Scientist: An arginine stands out at this site on the target, a WYL domain-containing protein from Paraburkholderia, because it forms a salt bridge with the starting design, a 68-residue minibinder.

The target sequence, which may be a single domain, is: MNMDRTRDIAAMLLRAAKRKRLVTYQELHALFGRNEPLQSRYRALEDAARSLSDCASLDYGCLMSLDNGLPGDDFFNRFRHGRPREYEKVMGFGSAGRSMTKKRLIADAERLRVFEHASRIEASGRVANTLRPYATSKCT

The starting binder is: SEIFELAEALVDAARRHDGARQARTVEIIQARVRSPADRRRFRELLARYPGELREGLLLDAFGPEGHQ

In silico complex, binder last:
């Protein structure tokens, strides 16, 4: 179908980061047909995040948002595997990743880092600064 | 129960990477799991599965058609 979904997802994440906005899972899944396996969709998301930055230090996938404002387990699993010490410092040992308060701490910190990273890229490499306030994903 | 069997069928299709069966099972769920109580029970049955399976499957089943 769309042969370049990874590129489309990366553009969506980068645009959201520059505007300090989140991306809903509905927006992600809208890029795919319902007959496309979930594993393929989440692989494309992971590949998009890796195309934007080294996920061991910064993961643009943190901008994904469920209705409760948190990213899903796809993000937390990548975070746990790539940064186990940081994960354990917040979540504790033996955690099943069920604490919403602790998940918010991880997600909020990563989102701030992503927003700052995207802002620095825009400031150092681009001139166009006439963008309107954020409008994407307000209707969730 | 029918809701339990549909939840297991959906998860099985997703785990086997069978996109056609996944889509067909979603259509059956949309037709048969309609009341708010039935949808809540379906969500509870999926709560035990990893987020990679649960979040996409719930959105396929109850996304725009289920939220609107």

What surrounds that arginine?

Colleague: All the structures and outcomes here are computed, so they are plausible but unverified by measurement. The arginine is target R41, and its partner is binder D60, which also rests against target R34. On the same binder helix, the fourth, E55 meets target L66, L57 meets L38, and L59 lies across Q26 and H29. Elsewhere, binder H17 hydrogen-bonds to target Q39, and binder A23 touches N35. This design is the baseline until a mutant outranks it.

Scientist: Do G51Y and E55K make it a better or a worse binder?

Colleague: A worse one, by prediction. Both sit in helix 4, where G51 has no stable partner and E55 leans on target L66. The mutant cannot be placed reliably on the target, so the added bulk and the reversed charge are both possible causes.

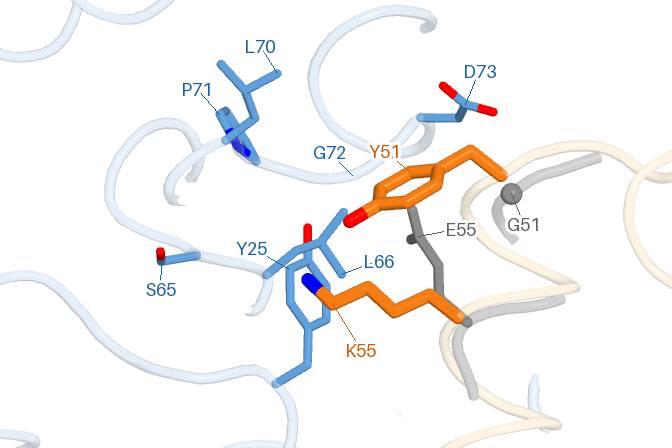
G51Y and E55K overlaid on the baseline pose near target Y25, L66 and D73, with old side chains gray, new ones orange and target residues blue. Each close-up shows one of several predicted models, with close polar atoms joined by dashes; the discussion ignores those that don't recur across predictions.

Scientist: Tell me if H17V with L59R compromises binding.

Colleague: Yes, predicted binding is compromised. Valine cannot make the side-chain hydrogen bond that loop residue H17 forms with target Q39, and arginine puts a charge where L59 covers target Q26 and H29. Either could matter, but the mutant's position is too uncertain to tell.

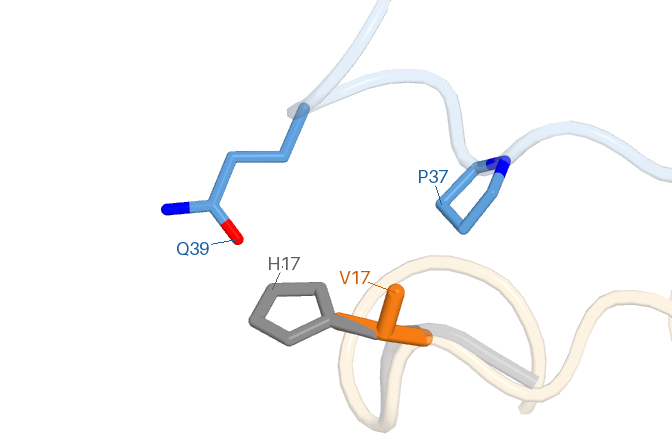
H17V overlaid on the baseline pose, beside target P37 and Q39.

Scientist: Do G19L and A20I favour binding or disfavour it?

Colleague: They are predicted to disfavour it. In helix 2, G19 grazes target R34, N35 and P37, while A20 has no lasting contact. Larger side chains might crowd that target loop, though no dependable complex emerges to confirm it.

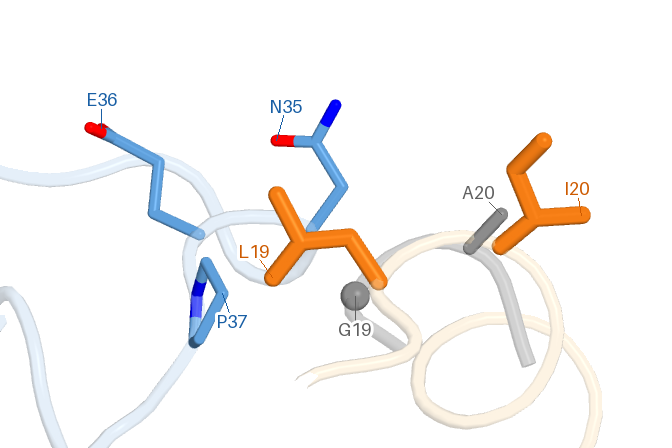
G19L and A20I overlaid on the baseline pose, beside target N35, E36 and P37.

Scientist: Might the mutant with I29T and G56A bind more poorly?

Colleague: Yes, poorer binding is expected. I29, in helix 2, makes no regular target contact, whereas G56, in helix 4, just reaches target H29, L38 and Y42. The new arrangement is uncertain. Even a methyl group may be too much at position 56, but the threonine could also unsettle the binder's fold.

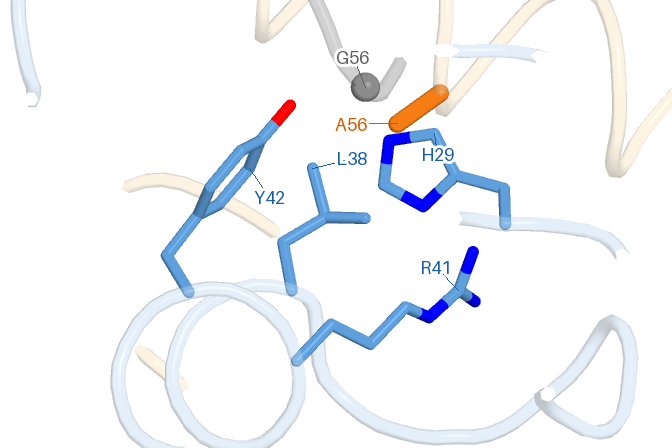
G56A among target H29, L38, R41 and Y42.

Scientist: What is your best estimate for G19N with D60F: is binding strengthened, weakened or preserved?

Colleague: Preserved, by this estimate, so the baseline stays. Binder N19 now rests on target P37, and F60 trades the salt bridge for packing against target L38 and R41. The binder shifts, parting its A23 from target N35 and its L59 from Q26. The gains and losses may roughly cancel.

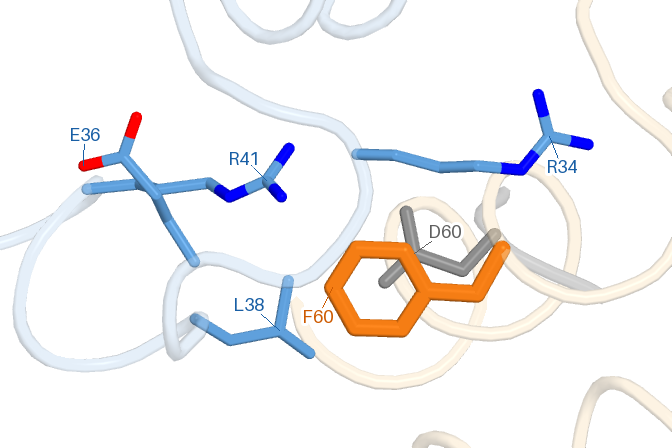
D60F with target R34, E36, L38 and R41.

Scientist: Could you assess whether L53P and E55R give a better or a worse binder?

Colleague: A worse binder is predicted. In the baseline, L53 brushes target L38 and E55 lies against target L66, but the mutant finds no clear placement. Proline may distort helix 4. This is also another positive residue at position 55 in a poorer mutant, though again it is not tested alone.

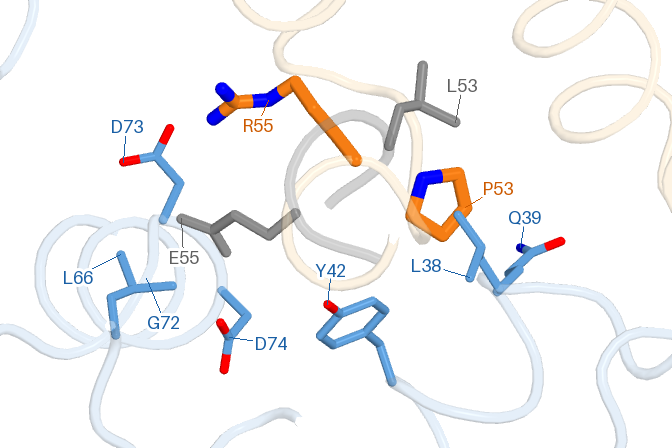
L53P and E55R overlaid on the baseline pose, near target L38, Y42 and L66.

Scientist: Tell me whether Q30Y plus G56L compromises binding.

Colleague: It does, according to the prediction. Q30, in helix 2, only skims target R34, and neither new side chain can be located with confidence. Leucine may not fit where G56 approaches target H29, L38 and Y42, although the tyrosine could share the blame.

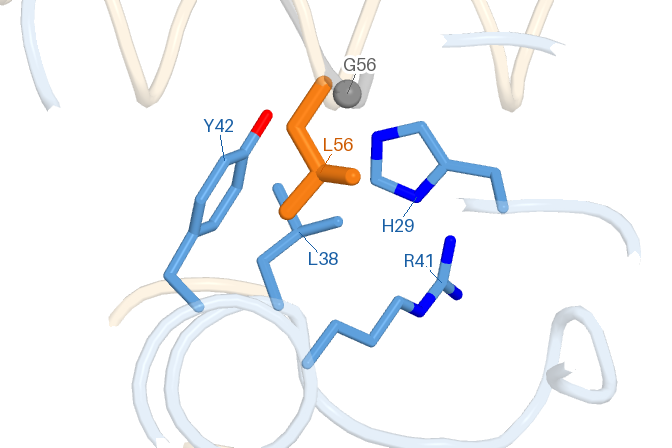
G56L overlaid on the baseline pose, among target H29, L38, R41 and Y42.

Scientist: Does Q22R with E65D favour binding or disfavour it?

Colleague: It disfavours it, as modelled. Q22, in helix 2, lightly touches target R34, E36, P37, L38 and R41, while loop residue E65 has no settled partner. The mutant's contacts are unresolved, but an arginine beside target R34 and R41 plausibly brings crowding and repulsion.

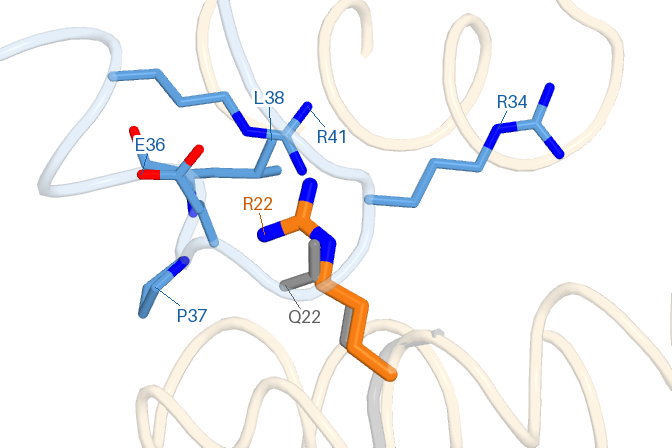
Q22R overlaid on the baseline pose, near target R34, E36, L38 and R41.

Scientist: Would you expect poorer binding from A23W together with G56L?

Colleague: Yes, that is the prediction. The small A23 in helix 2 sits against target N35, and tryptophan needs far more room, as does leucine in place of G56. With no trustworthy placement, crowding at either spot remains an inference.

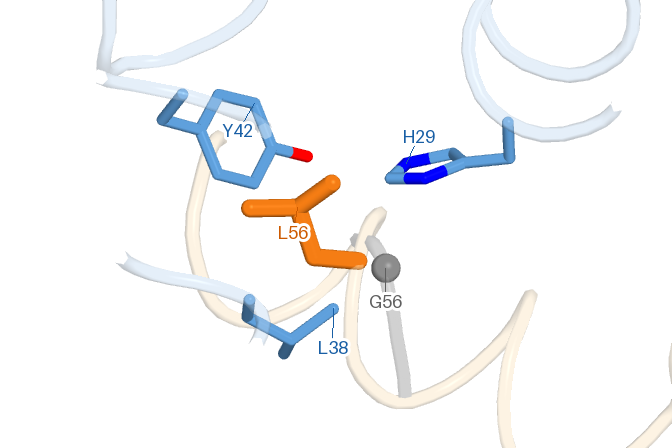
G56L overlaid on the baseline pose, beside target H29, L38 and Y42.

Scientist: Would you estimate that G56M alone strengthens, weakens or preserves binding?

Colleague: Weakens, by this estimate. The mutant has no well-defined position on the target, and this time a single edit is responsible. Glycine probably lets helix 4 come close to target H29, L38 and Y42, leaving little space for a side chain. That fits the alanine and leucine mutants too.

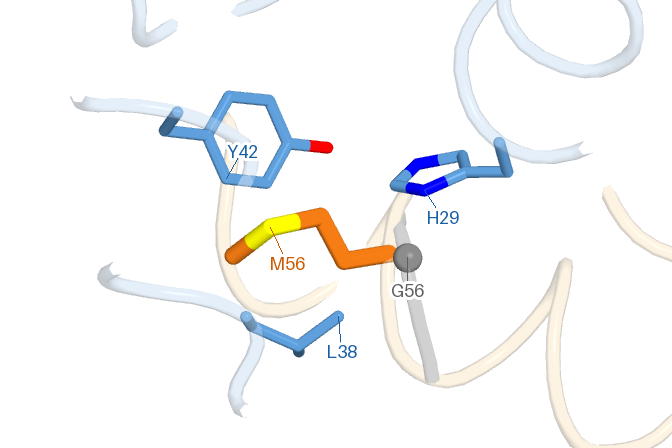
G56M overlaid on the baseline pose, beside target H29, L38 and Y42.

Scientist: Does H67L turn this into a better or a worse binder?

Colleague: A far better one, by prediction, and it becomes the baseline. Binder H67, in the loop at the chain's end, has no consistent target contact, and the leucine only grazes target D67. So faint a contact does not explain so large a gain.

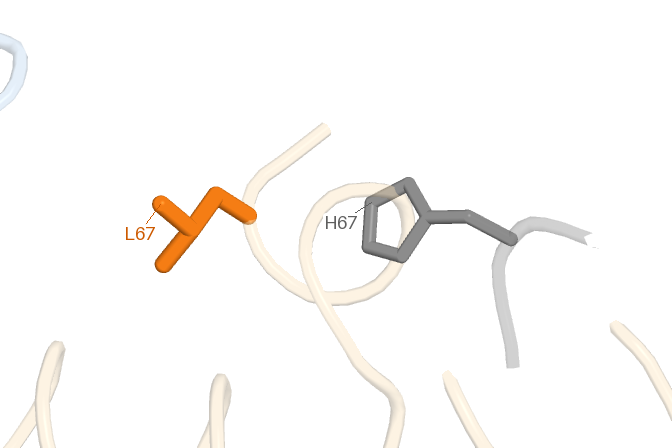
H67L with the earlier binder overlaid on the new pose and no target residue close enough to draw.

Scientist: With H67L carried forward, tell me if A7V and G56E compromise binding.

Colleague: Yes, predicted binding falls far below the new baseline. A7, in helix 1, does not engage the target, and the mutant cannot be positioned with any assurance. Glutamate adds bulk and charge where G56 nears target H29, L38 and Y42. That agrees with a shortage of room, though A7V may contribute.

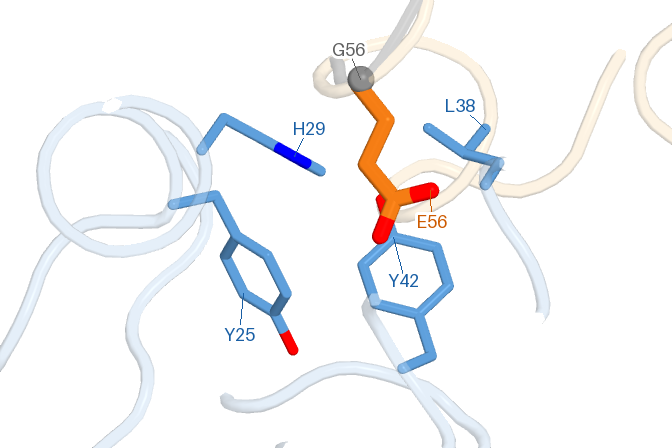
G56E overlaid on the baseline pose, among target Y25, H29, L38 and Y42.

Scientist: Do V26S and G51P favour binding or disfavour it?

Colleague: They favour it in the prediction, and both join the baseline. In helix 2, serine skims target R34 just as V26 does. G51 merely brushes target L66, whereas proline settles against both L66 and D73. Binder Q22 gains a hydrogen bond to the backbone of target L38, and binder E52 shifts its packing from target D74 to D73, despite the like charge. Proline may add contact while stiffening the start of helix 4, but the two edits are not separated.

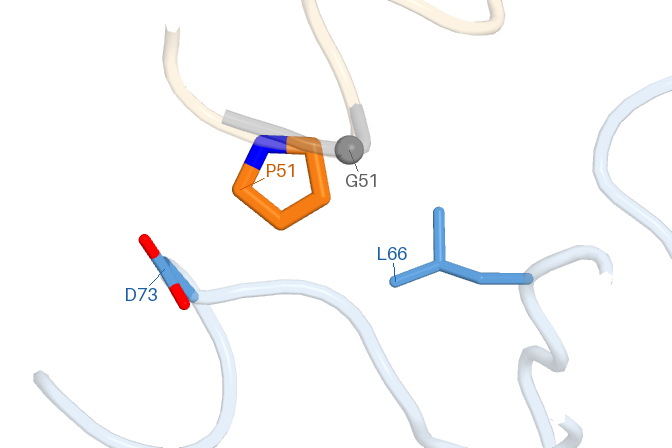
G51P beside target L66 and D73.

Scientist: Might the I28E mutant be expected to bind more poorly?

Colleague: Yes, far poorer binding is expected. Neither residue at this helix 2 position holds a target contact, yet the interface rearranges. Binder Q22 loses its bond to target L38, P51 leaves target D73, and E52 leaves target Y25. New contacts from binder L53, E55 and L59, to target L38, Y25 and H29 respectively, do not appear to compensate. Perhaps the isoleucine supports the binder's own packing, which a charge would disturb.

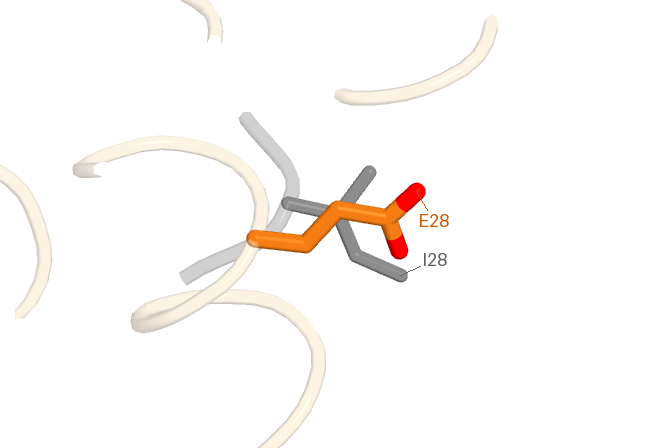
I28E, with no target residue near enough to draw.

Scientist: What is your estimate for E52P with D60E: stronger, weaker or similar binding?

Colleague: Much weaker, by this estimate. Binder E52, in helix 4, lies against target Y25, Y42, G72 and D73, and hydrogen-bonds to the backbone of D73 and D74. Proline keeps only the D73 packing and a bond from its own backbone to Y42. Binder E60 forms salt bridges with target R34 and R41, but loses the packing and backbone bond that D60 makes with R34.

Binder Q22 and E55 also lose bonds to the target backbone at R34 and D67, and P51 parts from target L66. The network around E52 may outweigh an extra salt bridge, though neither edit is isolated.

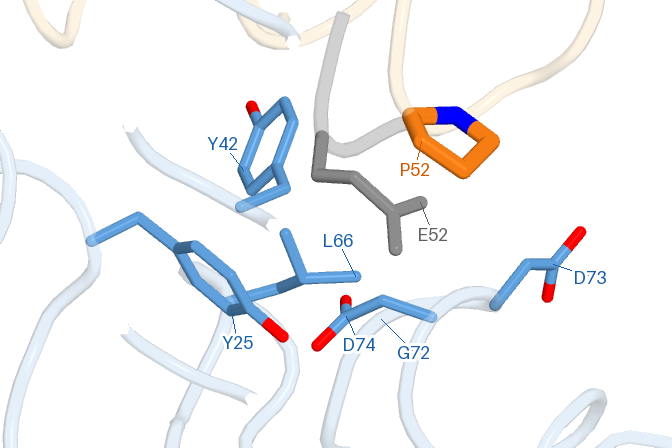
E52P with target Y25, Y42, G72, D73 and D74.

Scientist: Could you assess whether F4R and I29V make a better or a worse binder?

Colleague: A better binder is predicted, and both edits are kept. Position 4 is in helix 1 and position 29 in helix 2, and neither has a persistent target contact before or after. The contacts leave this gain unexplained.

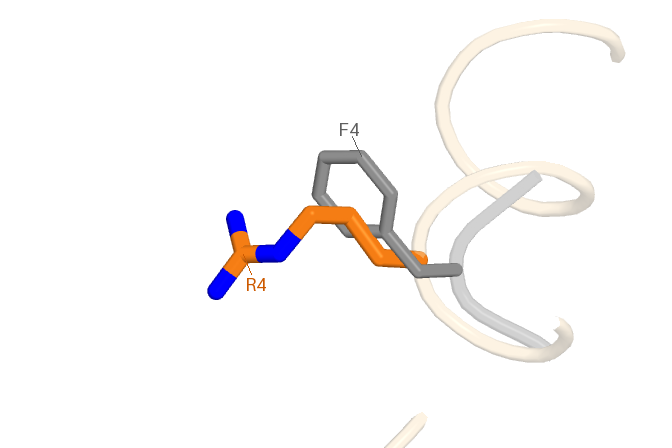
F4R, with no target residue near enough to draw.

Scientist: Which design ranks highest overall?

Colleague: The one carrying F4R, V26S, I29V, G51P and H67L. It is predicted to bind far better than the start, and its interface is modelled with confidence.

Its sequence is: SEIRELAEALVDAARRHDGARQARTSEIVQARVRSPADRRRFRELLARYPPELREGLLLDAFGPEGLQ

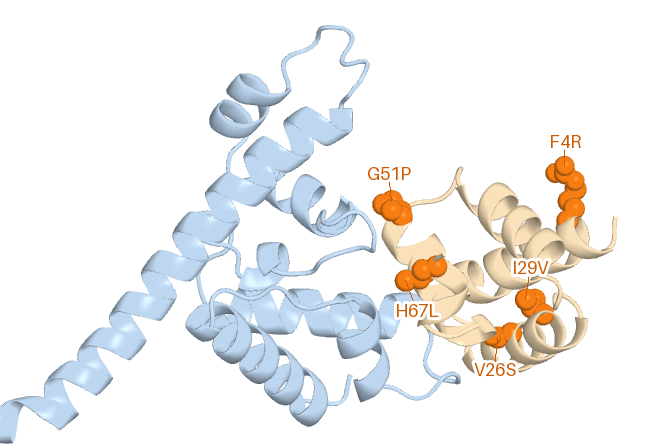
The whole final complex, with the target pale blue, the binder pale orange and side chains that differ from the start as orange spheres.

Scientist: What does this target want from a binder?

Colleague: The predictions favour a closely fitting helix 4. It offers proline at 51 to target L66 and D73, and glutamate at 52 to Y25, Y42 and the backbone of D73 and D74, showing that an acid can suit an acidic loop by bonding to its backbone. Binder E55 similarly reaches the backbone of target D67. Leucines at 57 and 59 cover target L38, Y25 and Q26, while aspartate at 60 engages R34 and R41, although phenylalanine is tolerated there alongside G19N in the starting design.

Beyond that helix, the favoured design uses polar H17 to bond with target Q39, Q22 to bond with the target backbone at R34, E36 and L38, and a small A23 against R34 and N35. In its tail, P64 meets target Q26, and leucine, strongly preferred to histidine at 67, meets target D67.

The predictions also favour keeping glycine at binder position 56 and avoiding glutamate at 28. More tentatively, since those edits come in pairs, they argue against positive charge at 22, 55 and 59, bulk at 23, and proline at 52 or 53.